# Antibody mutations at the interface with NPr

The target is phosphocarrier protein NPr from Lentisphaerota: MVTKQTTVRNAYGIHCRPSGVIAKAAQGYDGKIEIKGPDGATAHPGSVLALLGLALTCGDTVQVTVEGPNEETMCNRLIELFEANFDFQR

The starting antibody Fv, with VH and VL each numbered sequentially: VH: QVQLVQSGAEVKKPGASVKVSCKASGYTFTDYPIHWVRQAPGQGLEWMGYIITKKGFTKYAQNFQDRVTMTRDTSISTAYMELSRLRSDDTAVYYCARTFSEKKKSTGMDYWGQGTTVTVSS VL: DIVMSQSPSSLSASVGDRVTITCKSSQSLALSVSKINVLAWYQQKPGKSPKLLIYWASKLQSGVPDRFSGSGSGTDFTLTISSLQPEDFATYYCQQSYILFTFGQGTKLEIK

Modelled complex:
């Protein structure tokens, strides 16, 4: 089991488009994933609606916990997506 | 050769607005965000905001949120910054600058316009 | 908001000197996986636009002389000029791009 945290850096937070990218990256993972927001609310990243429900904005701390195959690699990938600047990407 | 060419100096009275232009050449304009940065006489650099040139999305620094508007016209590769309700302490040189990414991570402002002097006097 | 503090505010040095300028951020600028610090350094001469020297804390921008180097991580960063040249007298700024964009207040380097 691996737990890591980072800061949301996207100026407009984790809105619909970043949530879709994150959900797609977690799709089909054969293990457990939990996303925890700054208020303690949790979500499974396979749901765009659940991610949007966390209401993550720029500057928020997000925690990612992964348990399963290649858990370090999956955790790192999700952490990189949460800290990405999506609006600067083409 | 990447170049950003800005409009000429402006003299304004308090309460007026100013619109500064920044024309890009030598690269694909829509591939790079444009930032606006100002510098009051004898002072440091102050970031004002950016525009994502492809989609027109903007983000402004908190201190300018209610007075600044950044736009662009992709057909002529030109970015604009408009500052309203001018005060004497808005007297500064206004720069446009582009930023680039490497490995999908932002790096720095690699090309700057020559600057536009805006003088606000009562 | 990330506050950037530079020191010293100004310094005088002679041609050939080794010069260091420091920059502190109010929070870490390191990306969590790559460990890249999203910190840039700029040089500005009077009446001129700023010029990018270093990005990612330590990566030298193309065309910048190798007497310039950057170091540091997390919250503490240093710009070093190993042997000061006459053309290096300028004001130097650090800038974070971790959350939005913030410049340090500048360090003026003058000839002695």
């Amino acid at each position: 089991m691996v737990t890591k945290q980072t800061t949301v850096r996207n100026a407009y937070g984790i809105h619909c488009r970043p949530s879709g990218v994150i959900a797609k990256a977690a799709q089909g993972y054969d293990g457990k994933i939990e996303i925890k927001g700054p208020d303690g609310a949790t979500a499974h990243p396979g749901s765009v609606l659940a991610l949007l429900g966390l209401a993550l904005t720029c500057g928020d701390t997000v925690q990612v916990t992964v348990e399963g195959p290649n858990e370090e690699t999956m955790c790192n990938r999700l952490i990189e997506l949460f800290e990405a600047n999506f609006d600067f990407q083409r | 050769q990447v170049q950003l060419v800005q409009s000429g100096a402006e003299v304004k009275k308090p309460g007026a607005s100013v619109k500064v232009s920044c024309k890009a050449s030598g690269y694909t304009f829509t591939d790079y965000p444009i930032h606006w940065v100002r510098q009051a006489p004898g002072q440091g650099l102050e970031w004002m905001g950016y525009i994502i040139t492809k989609k027109g999305f903007t983000k402004y620094a908190q201190n300018f949120q209610d007075r600044v508007t950044m736009t662009r016209d992709t057909s002529i590769s030109t970015a604009y910054m408009e500052l309203s309700r001018l005060r004497s302490d808005d007297t500064a040189v206004y720069y446009c600058a582009r930023t680039f990414s490497e490995k999908k991570k932002s790096t720095g402002m690699d090309y700057w316009g020559q600057g536009t002097t805006v003088t606000v006097s009562s | 908001d990330i506050v950037m503090s530079q020191s010293p505010s100004s310094l005088s040095a002679s041609v050939g000197d080794r010069v260091t300028i420091t920059c502190k951020s109010s929070q870490s600028l390191a990306l969590s996986v790559s460990k890249i610090n999203v910190l840039a350094w700029y040089q500005q001469k009077p009446g001129k636009s700023p010029k990018l020297l270093i990005y990612w804390a330590s990566k030298l921008q193309s065309g910048v002389p190798d007497r310039f180097s950057g170091s540091g991580s997390g919250t503490d960063f240093t710009l070093t000029i190993s042997s000061l040249q006459p053309e290096d007298f300028a004001t130097y700024y650090c800038q974070q791009s971790y959350i939005l964009f913030t410049f340090g207040q500048g360090t003026k380097l003058e000839i002695k």

Nothing here is measured: all structures and outcomes come from computational prediction.

## Contacts across the VH and VL loops

What happens with VH D31P/K59R and VL Y98N?

Prediction: The variant ranks far worse than the starting design, its parent sequence. In the parent, VH D31 forms a salt bridge with target R90, VH K59 rests on target A11, and VL Y98 lies against target T7 and R9. The variant cannot be placed reliably, so the cause is uncertain.

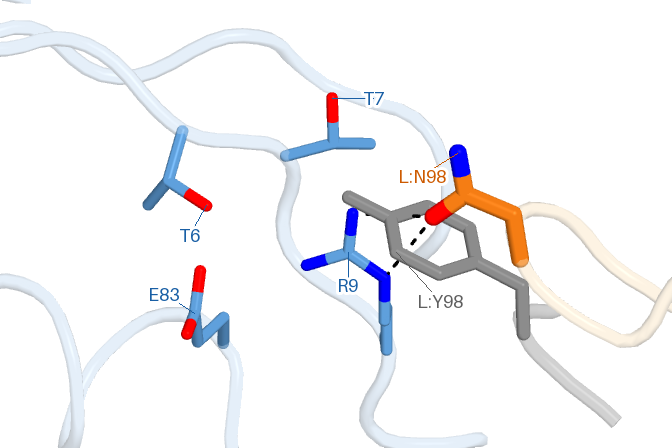
VL Y98N beside target T6, T7, R9 and E83, with the old side chain gray, the new one orange and target residues blue. Throughout, dashed lines are the polar contacts of just the one model drawn; the text goes by what most predictions agree on, which may be fewer bonds.

How does VH T58W with VL S32H fare?

Prediction: Predicted affinity is much lower. The parent's VH T58 backbone hydrogen-bonds to target Y12, while VL S32 bonds to target T6 and E83. Bulky rings may crowd these sites, but there is no dependable pose to confirm it.

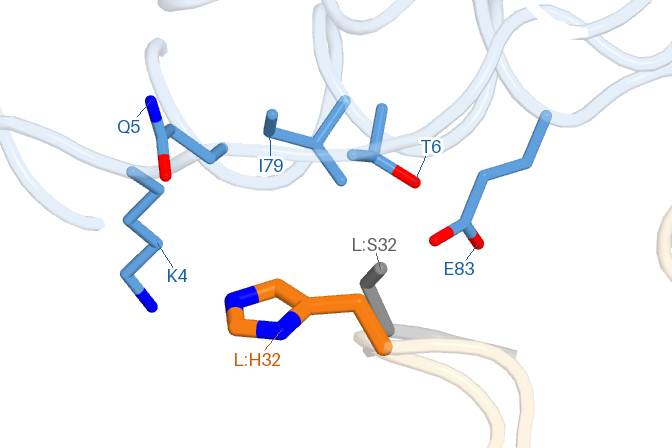
VL S32H with target T6, I79 and E83.

What is the effect of VH K59N with VL V33P/V38Y?

Prediction: This is a far poorer predicted binder, with no trustworthy pose. In the parent, VL V33 nestles against target helix residues N76, I79 and E80, VL V38 grazes target R9, and VH K59 meets target A11. Proline could distort the loop facing the helix, though any of the mutations may contribute.

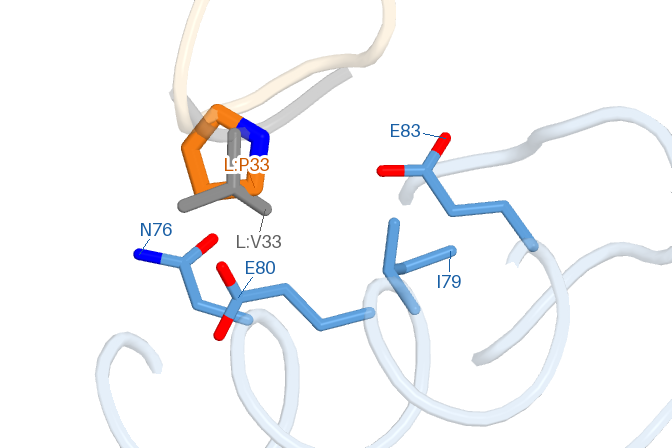
VL V33P overlaid on the parent's pose, with target N76, I79, E80 and E83.

## CDR-H2 and its neighbouring loops

What does VH K54D do?

Prediction: It ranks better and becomes the parent sequence. The lysine has no lasting target contact, whereas the aspartate forms a salt bridge with target R90. VH H35 also gains contact with target F88. Offering the arginine an opposite charge probably explains the gain.

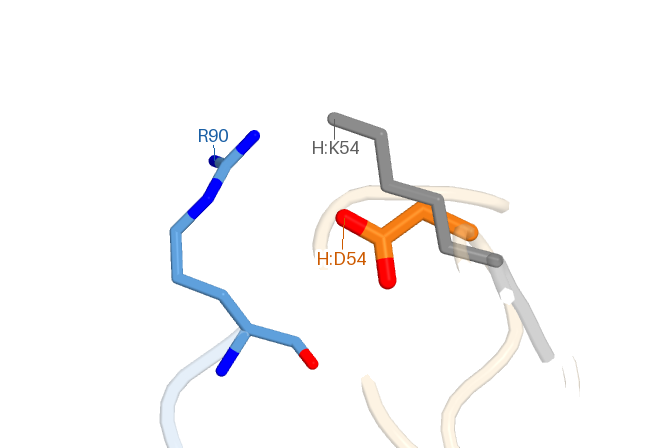
VH K54D with target R90.

What follows from VH I52N with VL Y98D?

Prediction: The pair is predicted to diminish binding sharply. VH I52 lies against target D87, F88 and R90; asparagine instead hydrogen-bonds to the target's D87 backbone and contacts Q89. VL D98 makes a salt bridge with target R9, but the tyrosine's packing disappears, as do the backbone bonds from VL positions 97 and 98 to that arginine. Charge pairing seems a poor substitute.

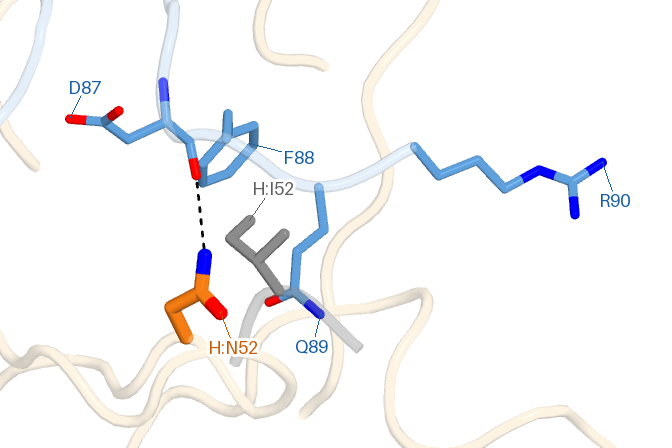
VH I52N amid target D87, F88, Q89 and R90.

And VH I52N alone?

Prediction: It ranks worse than the parent. Asparagine again bonds to the backbone of target D87, and VH T30, P33 and T53 gain contacts with target Q89. These apparently fail to repay the lost isoleucine packing. The drop is smaller than in the previous variant, suggesting that VL Y98D carries its own cost.

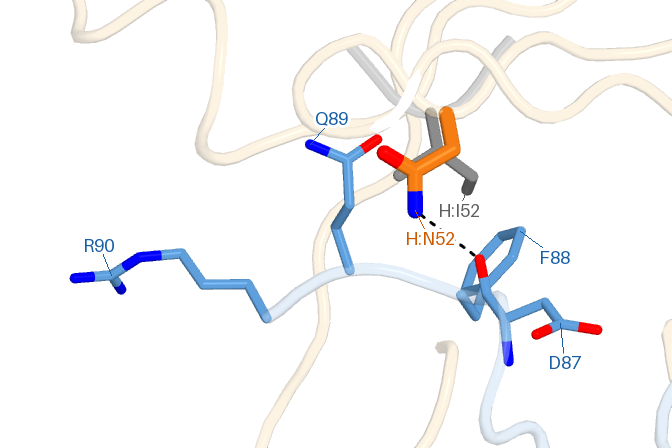
VH I52N and the target stretch from D87 to R90.

How does VL I99Q compare?

Prediction: Predicted affinity is far lower. VL I99 only brushes target T7, R9, C58 and G59, yet with glutamine the complex cannot be modelled confidently. Such light contacts do not explain the loss; the isoleucine may help shape CDR-L3.

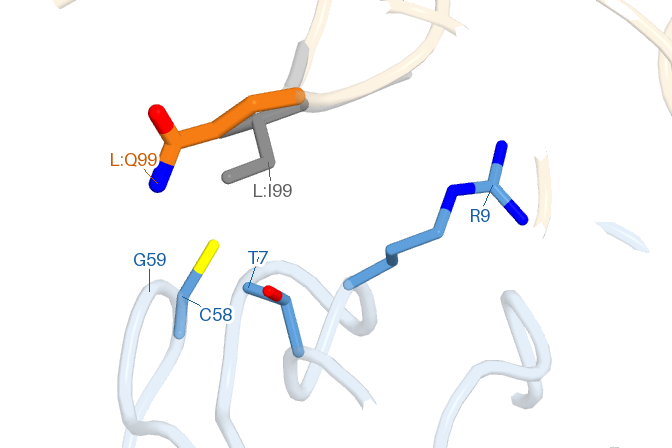
VL I99Q overlaid on the parent's pose, with target T7, R9, C58 and G59.

What comes of VH I52N/K55D with VL V38L?

Prediction: This is a better predicted binder, and all three mutations are carried forward. VH N52 bonds to the backbone of target D87 and Q89, and VH T30, P33 and T53 also engage that glutamine, although VH T58 loses its bond to target Y12. VH K55D removes a positive charge near target R17 without adding a steady contact. VL L38, like the valine, just grazes target R9.

Since VH I52N alone ranks worse, one or both companions appear to make the difference. Charge relief is plausible but may not be the whole explanation, because the close approach to target R17 also disappears with VH I52N alone.

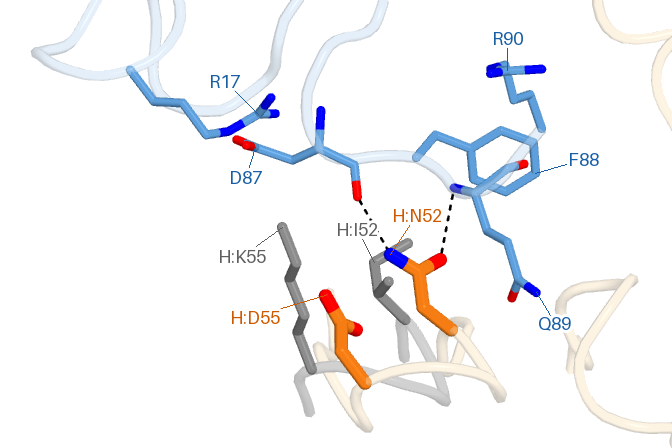
VH I52N/K55D with target R17 and D87 through R90.

Where does VH D54G/F57I with VL S32N rank?

Prediction: It ranks worse. VH G54 trades packing against target Q89 for a backbone hydrogen bond, and VH I57 gives up the ring's close contact with target Y12 and D87. VL N32 keeps the bonds to target T6 and E83, while VH T58 regains its bond to target Y12. Glycine may loosen the loop, but the contacts reveal no clear cause.

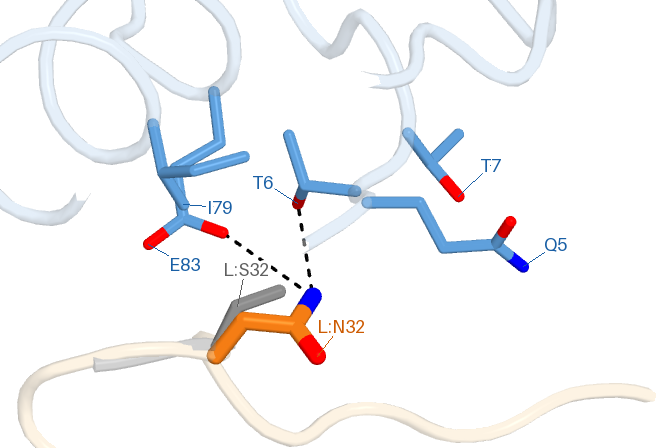
VL S32N near target T6, I79 and E83.

What about VH F57I/T99S?

Prediction: The pair is predicted to boost binding and joins the parent sequence. Both smaller side chains make lighter contact, VH I57 with target Y12 and D87, and VH S99 with target F88. Meanwhile, VH Y50 gains a hydrogen bond to the backbone of target D87, and the VH T58 backbone bonds to target Y12. Less bulk may let these neighbours settle, though neither mutation can be credited separately.

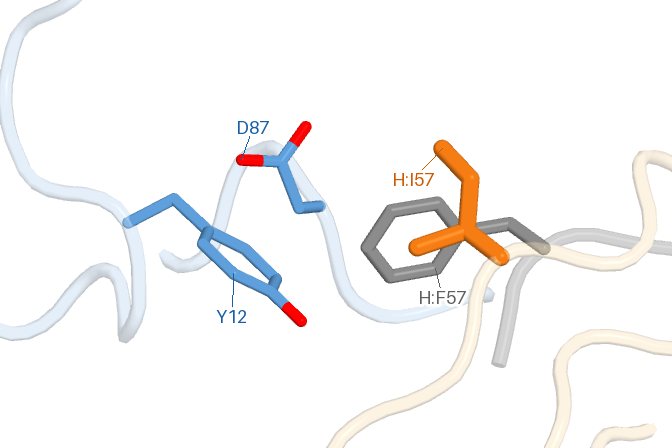
VH F57I beside target Y12 and D87.

## CDR-L3 and the surrounding loops

What results from VH S99T/S101L with VL I99V?

Prediction: Predicted affinity is much lower. VH T99 and L101 both press against target F88, with the leucine keeping the serine's contact with target R90. VL V99, however, only skims target R9 and C58, where isoleucine packs in this parent. VH Y50 also loses its bond to target D87, and VH K104 leaves target R90. The added packing seemingly cannot offset these losses.

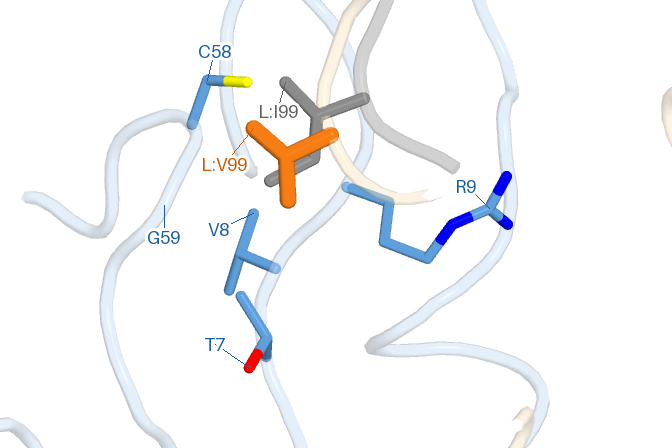
VL I99V with target T7, V8, R9, C58 and G59.

How does VL S32I/L38G/Y98G perform?

Prediction: It ranks far worse. VL I32 touches target T6 and I79 but lacks the hydroxyl that bonds to target T6 and E83. VL G38 has no steady contact, and VL G98 keeps only its backbone bond to target R9. VL S97 and I99 also lose hold of that arginine, suggesting that its snug seat depends on the surrounding side chains.

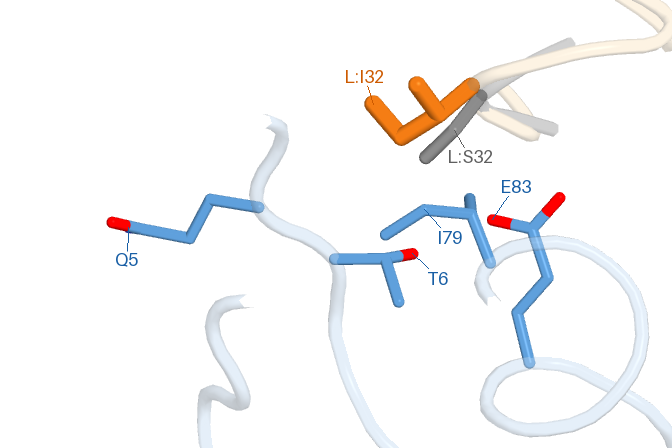
VL S32I near target Q5, T6, I79 and E83.

What does VH D31L with VL L31V/Y98N change?

Prediction: The result is a much poorer predicted binder whose pose is uncertain. In this parent, VH D31 only brushes target Q89, but VL L31 lies against target R9 and E83, and VL Y98 against target T7 and R9. Shortening both VL side chains may leave the arginine poorly supported.

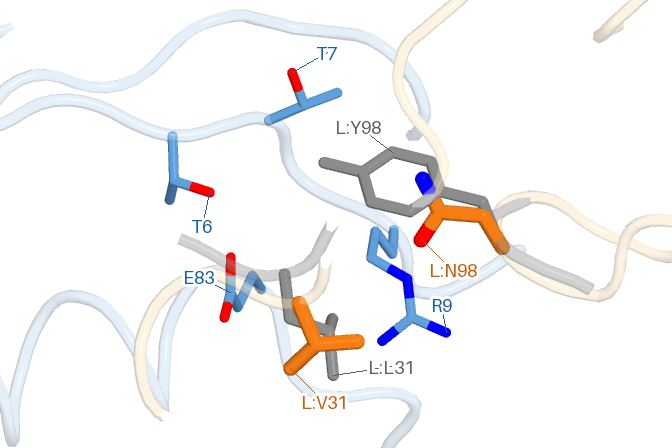
VL L31V/Y98N overlaid on the parent's pose, with target T6, T7, R9 and E83.

What if VH D54E accompanies VL S97W/Y98L?

Prediction: The variant ranks far worse and yields no reliable complex. The parent's VH D54 rests on target Q89, while VL S97 and Y98 both hold target R9 through backbone bonds. Tryptophan might crowd this arrangement, although its effect cannot be separated from the others.

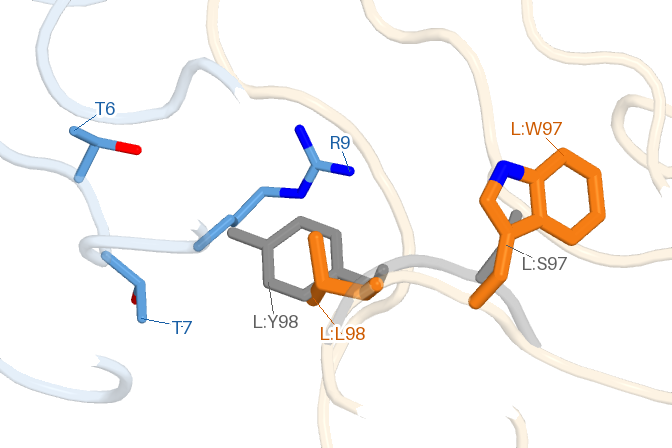
VL S97W/Y98L overlaid on the parent's pose, with target T6, T7 and R9.

How does VH D31Q with VL Y98Q turn out?

Prediction: Predicted affinity is far lower. VH position 31 stays at the margin of the interface. VL Q98 keeps the backbone bond to target R9 and adds a side-chain bond, but loses the ring's packing on target T7 and R9. VH Y50 also loses its bond to target D87. An extra polar contact apparently cannot replace the aromatic surface.

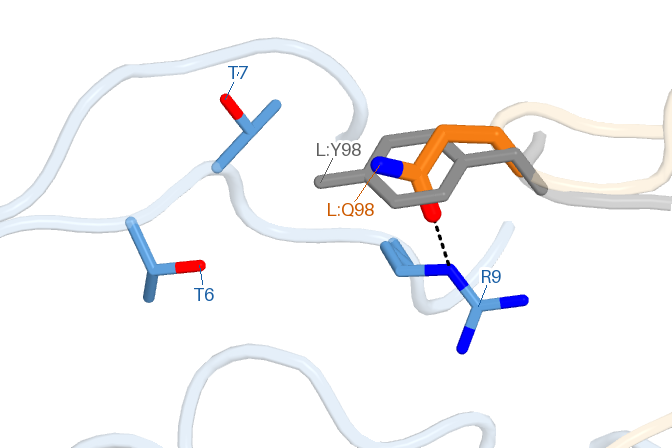
VL Y98Q beside target T6, T7 and R9.

What is the outcome of VH S101E with VL Y98L/I99Y?

Prediction: The combination is predicted to diminish binding greatly. VH E101 contacts target F88, whereas the serine meets target R90. VL L98 retains only the backbone bond to target R9, and VL Y99 lies against target C58 and G59. VL positions 31, 98 and 99 all stop packing on the arginine, which may outweigh its new hydrogen bond with VH S106.

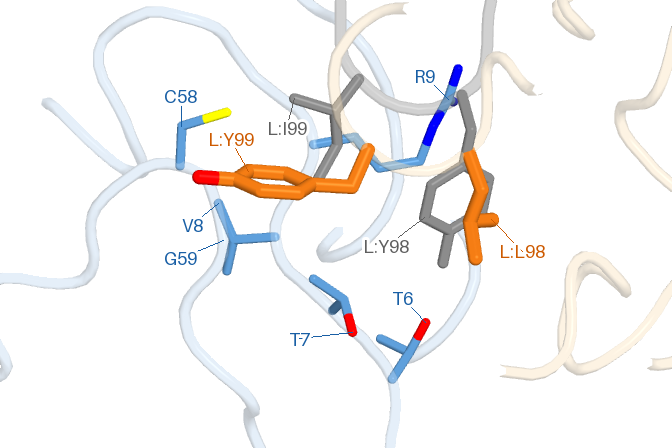
VL Y98L/I99Y with target T7, R9, C58 and G59.

What happens when VH P33Y is paired with VL S32T?

Prediction: It ranks much worse. VL T32 preserves the serine's hydrogen bonds and adds contact with target I79. VH Y33 still meets target F88 and bonds to the backbone of target D87, but loses the proline's contact with target Q89. VH N52 loses its bonds to target D87 and Q89, and VH T30 its bond to the latter. The larger ring may disrupt this network, though the threonine could share responsibility.

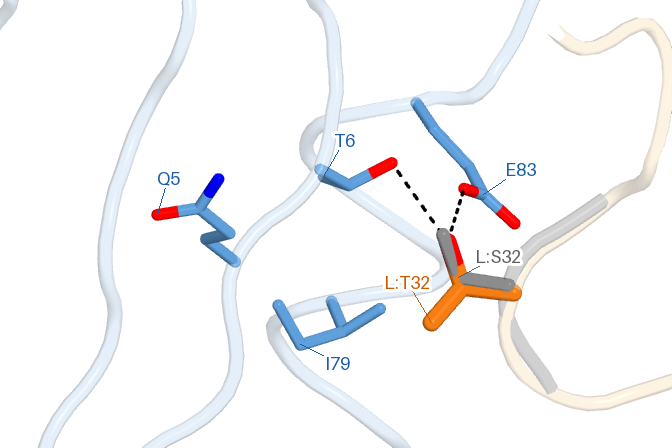
VL S32T near target Q5, T6, I79 and E83.

## The whole interface

The best design carries VH I52N/K54D/K55D/F57I/T99S and VL V38L. It ranks far better than the start, and its interface is predicted with confidence.

Its sequence is: VH: QVQLVQSGAEVKKPGASVKVSCKASGYTFTDYPIHWVRQAPGQGLEWMGYINTDDGITKYAQNFQDRVTMTRDTSISTAYMELSRLRSDDTAVYYCARSFSEKKKSTGMDYWGQGTTVTVSS VL: DIVMSQSPSSLSASVGDRVTITCKSSQSLALSVSKINLLAWYQQKPGKSPKLLIYWASKLQSGVPDRFSGSGSGTDFTLTISSLQPEDFATYYCQQSYILFTFGQGTKLEIK

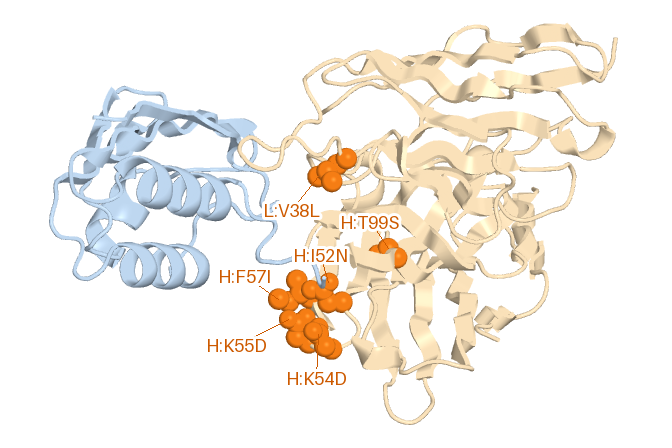
The final complex, with the target pale blue, the binder pale orange and side chains that differ from the start as orange spheres.

What does this target want from a binder?

On the VL side, the predictions favor enclosing target R9 with VL L31, Y98 and I99, backed by backbone hydrogen bonds from VL S97 and Y98. Arginine's long chain and flat tip suit such aliphatic and aromatic neighbours. They also favor small, polar VL S32 beside target T6 and E83, and nonpolar VL V33 against the target helix, though the evidence for both comes from combined mutations.

On the VH side, the predictions favor surrounding target F88 with the rings of VH P33, H35 and Y50, joined by VL F101. Hydrogen bonds from VH T30, Y50, N52 and T53 hold target D87 and Q89, but VH N52 is favored only together with VH D55 and VL L38. Aspartate is preferred to lysine at VH 54, where it first pairs with target R90 and later rests on target Q89. The smaller VH I57 and S99 are favored as a pair.

The predictions argue against glutamine at VL 99 and against giving up the ring of VL Y98, even for a salt bridge or hydrogen bond. More tentatively, they disfavor added bulk at VL 32 or VH 33.